# Substitutions in a minibinder against an ABM domain-containing protein

The target is an ABM domain-containing protein.

Target sequence: MARCFQSVGLTPAEHRDDFVRAARKTGRESVANEPGSYRFEVIADETDPDLFYLNEVYADLDAFNTHADGPYFSAFFAEASAYAEGPKWLMRGTLVGDGVA

Starting binder sequence: MSEEERRVRRLRSIFSKGSRPNAAKEAARYLAEFYPGIPVEEIERRVKFLVYYPFPGYYDEDDDDDDDGDDLIDDERFERMIRKLEAVLEAAR

Co-folded model of the target and the binder:
Amino acid sequence: MARCFQSVGLTPAEHRDDFVRAARKTGRESVANEPGSYRFEVIADETDPDLFYLNEVYADLDAFNTHADGPYFSAFFAEASAYAEGPKWLMRGTLVGDGVA
Amino acid sequence: MSEEERRVRRLRSIFSKGSRPNAAKEAARYLAEFYPGIPVEEIERRVKFLVYYPFPGYYDEDDDDDDDGDDLIDDERFERMIRKLEAVLEAAR
């Protein structure tokens, strides 16, 4: 069953655009090139402009580990970890009924 | 034993003890000795990012019940993570 992970991070104002660009690039490349990476979405908090959430969905835990060890996450790490606080995990779970029901 | 191998061994020891937030602070202070041009706060952010993300069930600094050393990343994966971290620190100094 597909695994879902949600996290939150804090980025300083001067790096908001950098974070969004790096996180979105990681998501596009992971979904395009890692068969078990289904979703990687960047979500801005409604009220706090320094808060961003990542919504991630994988085929299984092995697919998540492949992403975490892979080149696209490594590039995201190399850039974002210079200034971003986090990630802090908010939720981990499994999709019930593949999300299509 | 090379300097890099010594650092990996030391970092493994640091992460085998205590809560993850305390280990990250200690690892950052240790690594700062080898990367003096990089603020220790930046090193700590990079350590936290690399170590926390791969393990979603092993989280946040308010949760300090982490006394089972047998749940550590296998040696090869840990070494790859540290090599990634040090490559980034080298590029940043």

All structures and binding effects described here come from computational prediction, with no laboratory measurement behind them.

## Round 1: F49I and K84T

Do the binder substitutions F49I and K84T leave binding unchanged?

Prediction: No, binding goes down relative to the reference, the best design so far, which remains the starting binder.

In the reference, F49 on binder helix 3 nestles among target F73, F76, F77, A80, S81 and P87, while K84 on helix 4 hydrogen-bonds to target S74. The variant cannot be placed reliably on the target, and this round alone cannot apportion the blame.

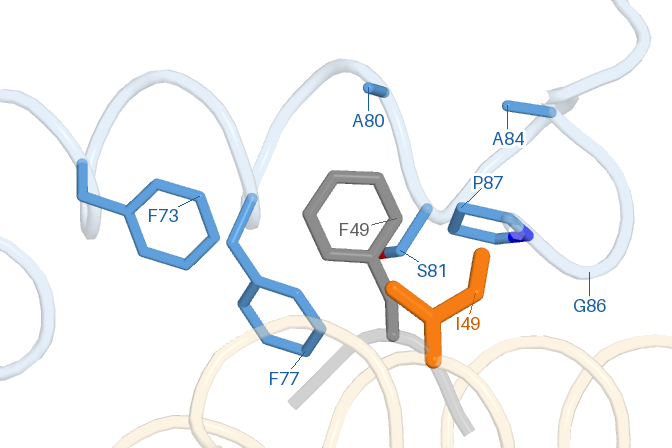
F49I near target F73, F77 and P87, with the old side chain gray, the new one orange and target residues blue. Only one of the repeated predictions is pictured each time, with dashes for its possible hydrogen bonds; the text counts only contacts that most of the models share.

## Round 2: K25R

If K25R went into the binder, would the complex be more or less stable?

Prediction: About equally stable, so the reference stays.

Position 25 lies on binder helix 2, where neither lysine nor arginine makes lasting contact with the target. Keeping a positive charge outside the interface probably changes little.

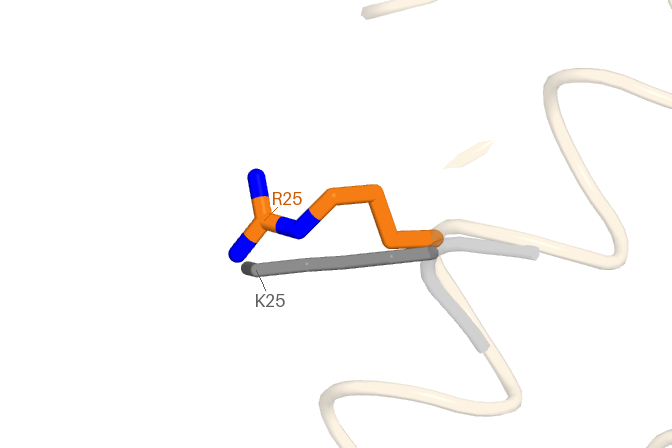
K25R, with no target residue close enough to draw.

## Round 3: Y53F and V88Y

Is the variant with Y53F and V88Y the better binder?

Prediction: No, it is expected to be far worse, and both substitutions are dropped.

Y53 on binder helix 3 hydrogen-bonds to target E56 and H67 and lies against F64, F73 and W89. V88 on binder helix 4 touches target F77 and A78. Phenylalanine lacks the hydroxyl for those bonds, and tyrosine at 88 may be too bulky. Either could explain why no dependable complex emerges.

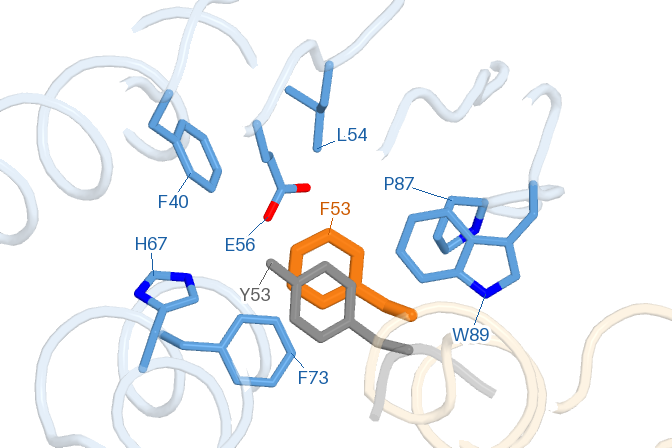
Y53F among target E56, H67, F73 and W89.

## Round 4: F49D, P56F and V88I

Do F49D, P56F and V88I compromise recognition of the target?

Prediction: Yes, severely, and none is kept.

Aspartate brings a charge to the largely nonpolar patch that binder F49 covers. P56F replaces a compact loop residue resting against target F5, F64, W89 and R92, while V88I adds bulk beside target F77. Burying a charge is a plausible cost, but the variant's placement is uncertain and the effects cannot be separated.

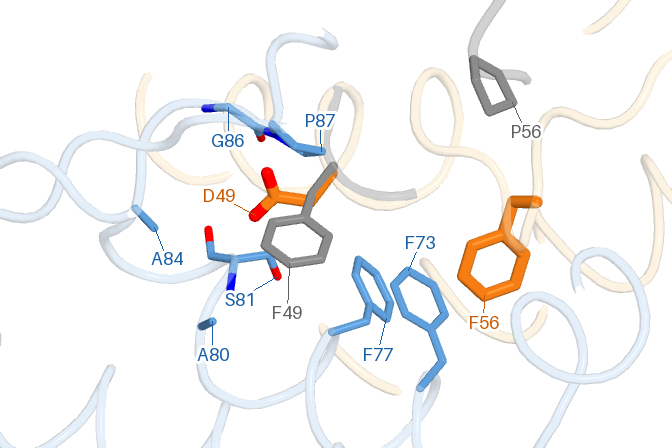
F49D and P56F overlaid on the reference pose, with target F73, F77 and P87.

## Round 5: R6A

Could you tell me whether the R6A variant binds more tightly or more loosely than the reference?

Prediction: Neither; it is expected to bind about as well, and R6 stays.

Neither residue at this helix 1 position engages the target steadily. Elsewhere, binder R46 stops touching target F77, apparently at little cost.

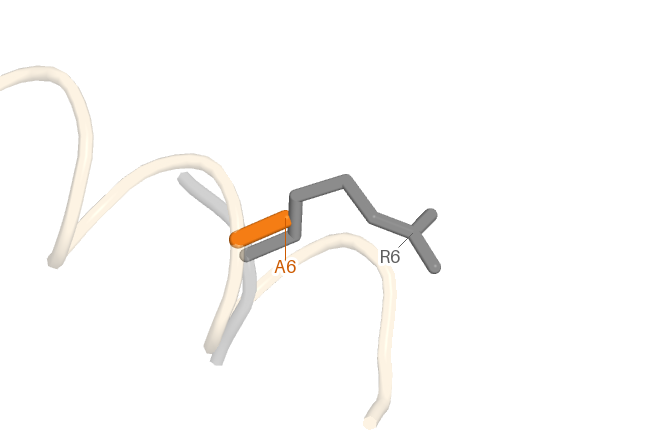
R6A, with no target residue within drawing range.

## Round 6: F49I

Does F49I alone leave binding unchanged?

Prediction: No, binding goes down, so F49 stays.

Binder I49 still reaches target F77 and S81 but loses F73, F76, A80 and P87. Being hydrophobic seems insufficient here: the shorter, branched side chain probably cannot fill the space that the ring occupies.

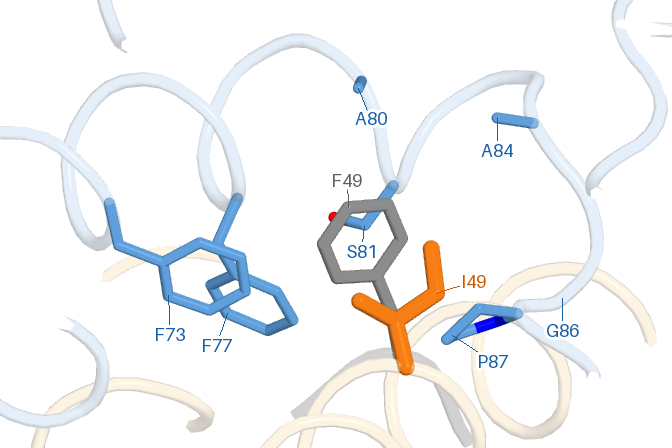
F49I beside target F73, F77, A80, S81 and P87.

## Round 7: F49R

If F49R went into the binder, would the complex be more or less stable?

Prediction: Far less stable, and the substitution is discarded.

No trustworthy bound arrangement is found. Arginine has ample length, but its charged tip is probably a poor match for the target phenylalanines and proline surrounding binder F49.

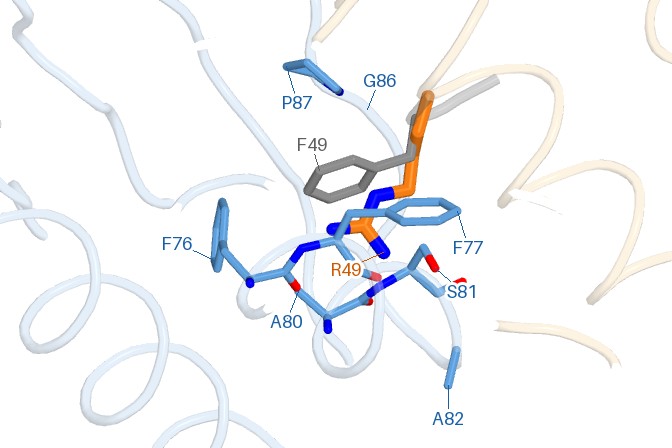
F49R overlaid on the reference pose, near target F76, F77, S81 and P87.

## Round 8: F49M, R77K and K84Q

Is the variant with F49M, R77K and K84Q the better binder?

Prediction: No, it is comparable, and the reference stands.

Binder M49 lies against target F77, A80, S81 and A84, suggesting that a flexible nonpolar chain can partly replace the ring. On binder helix 4, K77 loses the salt bridge that R77 makes with target D69, while Q84 keeps a hydrogen bond to target S74 and adds contact with F77. Binder P56 also gains a backbone hydrogen bond with target R92. These gains and losses may cancel.

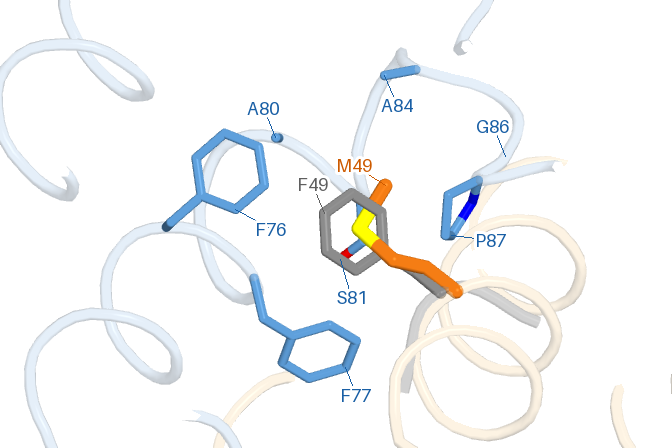
F49M near target F77, A80, S81 and A84.

## Round 9: K84T

Does K84T alone compromise recognition of the target?

Prediction: Yes, recognition suffers, so K84 stays.

Binder T84 touches target F77 but gives up both the hydrogen bond and the packing with S74. Binder Y53 also loses contact with target A68. Threonine may be too small to engage S74 or to compensate with nonpolar surface.

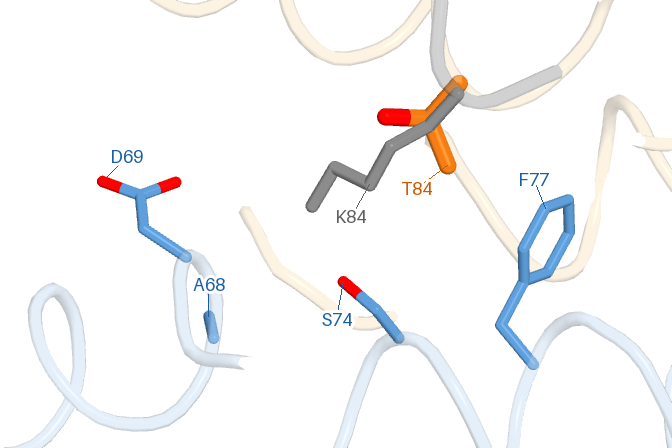
K84T with target A68, D69, S74 and F77.

## Round 10: G57Q

Does the G57Q variant bind more tightly or more loosely than the reference?

Prediction: Neither; modelled binding is about the same, and G57Q is not adopted.

Glycine in this binder loop only grazes target R92, and glutamine does likewise. The longer, neutral side chain appears to add nothing useful.

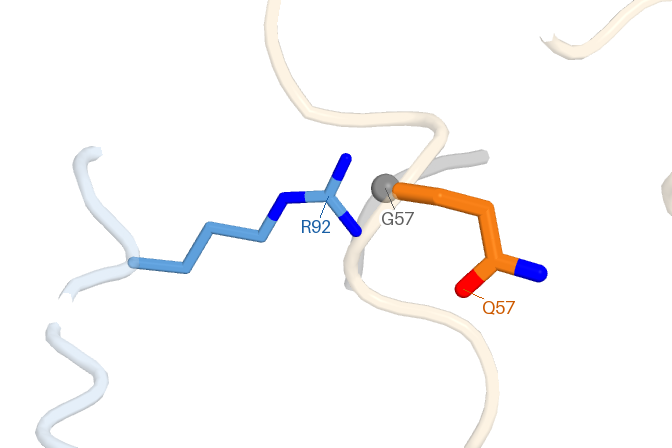
G57Q next to target R92.

## Round 11: R45I

Does R45I leave binding unchanged?

Prediction: No, binding drops sharply, and R45 is retained.

R45 on binder helix 3 hydrogen-bonds to the backbone of target A82 and lies along Y83 and E85. Isoleucine has neither the reach nor a side-chain hydrogen-bond donor, which may be why the variant has no well-defined position on the target.

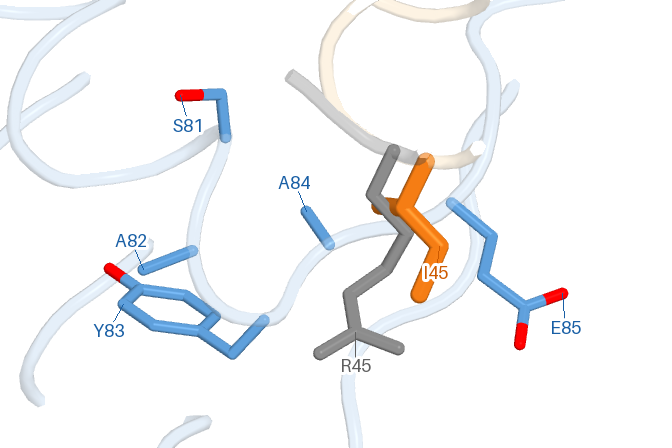
R45I beside target A82, Y83 and E85.

## Round 12: I38V, P54K and G57E

If I38V, P54K and G57E went into the binder, would the complex be more or less stable?

Prediction: More stable, and this variant becomes the reference.

P54 on binder helix 3 only brushes target F64, N65 and A68, whereas K54 rests against A68 and forms a salt bridge with D69. Binder E57 forms another with target R92, which neutral glutamine could not do. Binder loop position 38 has no persistent target contact before or after. The new charge pairs are the likeliest explanation, though no substitution is tested alone.

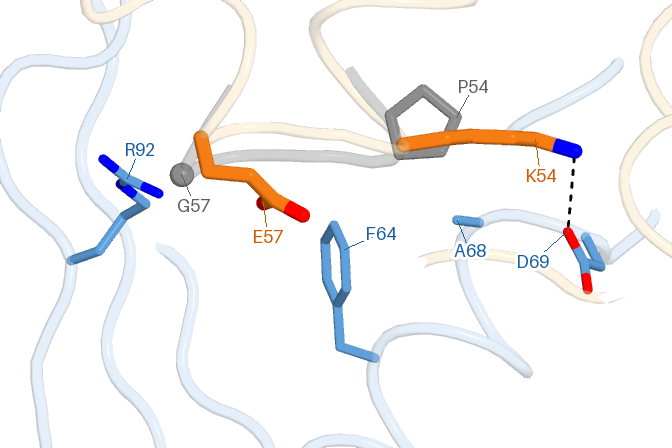
P54K and G57E with target F64, A68, D69 and R92.

## Round 13: F55T

Is the F55T variant the better binder?

Prediction: Yes, it is computed to be better, and F55T joins the reference.

Neither phenylalanine nor threonine at this binder loop position holds a steady contact with the target, so the contacts do not explain the gain.

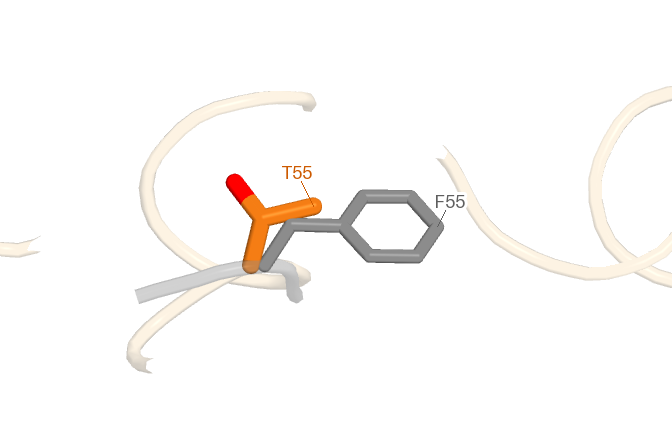
F55T, with no target residue near enough to show.

## Round 14: F49I

Does F49I compromise recognition when made in the current reference?

Prediction: Yes, severely, so F49 stays.

Binder F49 still occupies the patch around target F73, F77 and P87, and the isoleucine variant finds no reliable placement. Poorer filling is again the likely cause, though the contacts do not show why the penalty exceeds that of round 6.

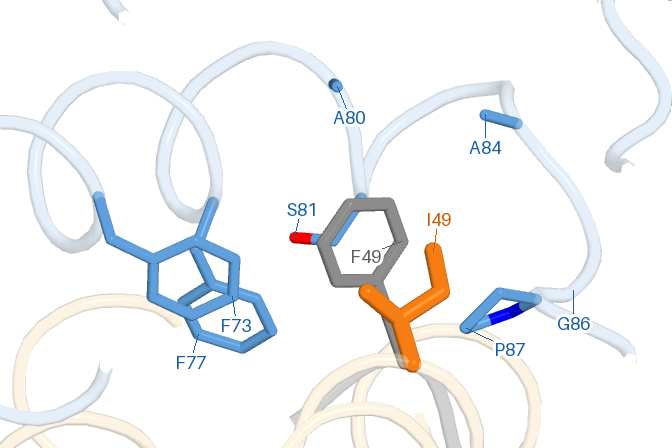
F49I near target F73, F77, S81 and P87.

## Round 15: F49Y and L85R

Would you say that the variant with F49Y and L85R binds more tightly or more loosely than the reference?

Prediction: Far more loosely, and neither substitution is kept.

Tyrosine adds a polar hydroxyl to the ring at binder position 49. L85R puts a charge on helix 4, where leucine only skims target F77. The hydroxyl may fit poorly, or arginine may disturb the binder's own packing; the modelled complex is too uncertain to tell.

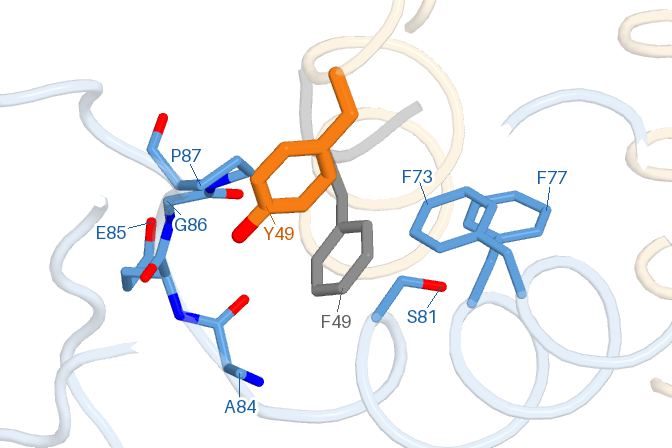
F49Y overlaid on the reference pose, near target F73, F77, S81 and P87.

## Round 16: K84T and L85S

Do K84T and L85S leave binding unchanged?

Prediction: No, binding falls steeply, and the reference holds.

Binder K84 now hydrogen-bonds to target S74 and the backbone of D69. T84 trades those bonds for contact with target F77, while binder S85 loses leucine's faint contact with that ring. K84T is already unfavorable alone in round 9. Serine may add to the cost by weakening helix 4, although the reference has also changed since then.

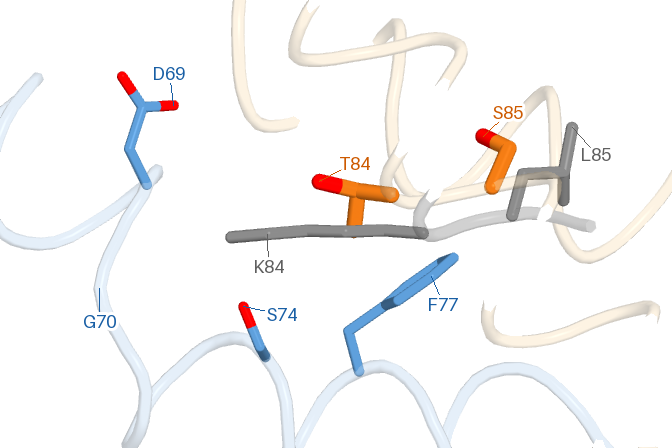
K84T and L85S with target D69, S74 and F77.

## Round 17: K84I and V88A

If K84I and V88A went into the binder, would the complex be more or less stable?

Prediction: More stable, and both substitutions enter the reference.

Binder I84 gives up lysine's hydrogen bonds but fits against target S74 and F77, and the smaller A88 still touches target F77 and A78. Binder Y53 gains a backbone hydrogen bond with target W89, while binder K54 loses its packing against target A68. Isoleucine offers more nonpolar surface than threonine, which may repay the lost bonds, but neither substitution can be credited alone.

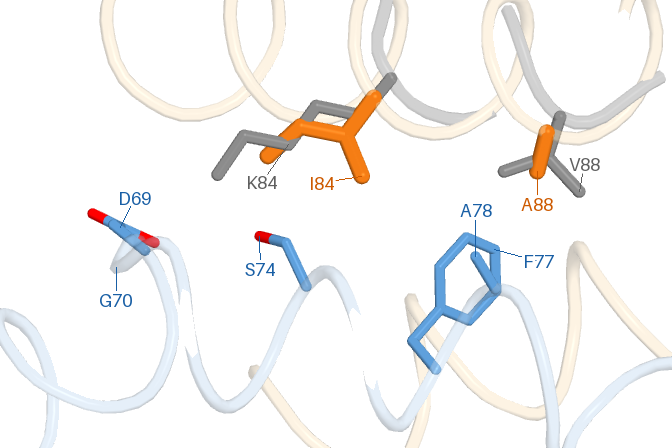
K84I and V88A with target D69, S74, F77 and A78.

## The final design

The best design carries I38V, P54K, F55T, G57E, K84I and V88A. It is predicted to bind far better than the starting binder, with a confidently modelled interface.

Final binder sequence: MSEEERRVRRLRSIFSKGSRPNAAKEAARYLAEFYPGVPVEEIERRVKFLVYYKTPEYYDEDDDDDDDGDDLIDDERFERMIRILEAALEAAR

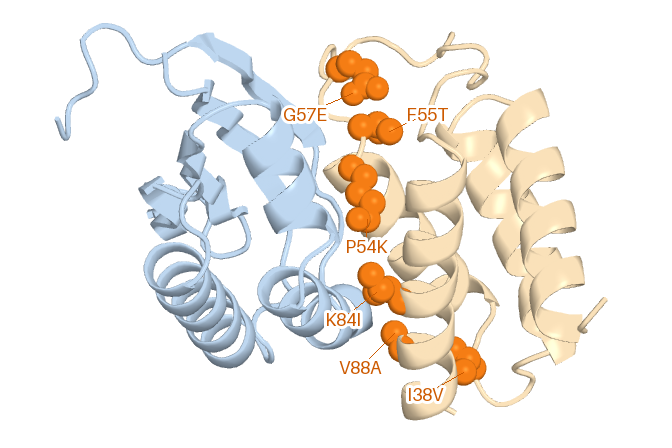
The whole final complex, with the target pale blue, the binder pale orange and side chains that differ from the start as orange spheres.

## What this target wants from a binder

The predictions favor an interface centered on binder helix 3. Position 49 does best with phenylalanine against target F73, F76, F77 and P87, although methionine is tolerated in one combination. Arginine at 45 reaches the backbone of target A82 and pairs with E85. Tyrosine at 53 combines aromatic packing with hydrogen bonds to target E56 and H67, though it is never changed alone. Binder R46, L50, Y52, P56 and Y59 supply further contacts whose individual worth is untested.

Around this core, complementary charges appear helpful. Binder K54, R77 and R80 all pair with target D69 in the final model. Binder E57 pairs with target R92 when introduced, but that bridge is not among the final contacts. On helix 4, the favored combination is nonpolar I84 with small A88, both against target F77. Threonine is preferred to phenylalanine at binder position 55, for reasons the contacts leave open.

The predictions argue against isoleucine or arginine at binder position 49, isoleucine at 45 and threonine at 84. F49D, F49Y, Y53F, P56F, L85R, L85S, V88I and V88Y appear only in unfavorable combinations, so they call for caution without being individually to blame.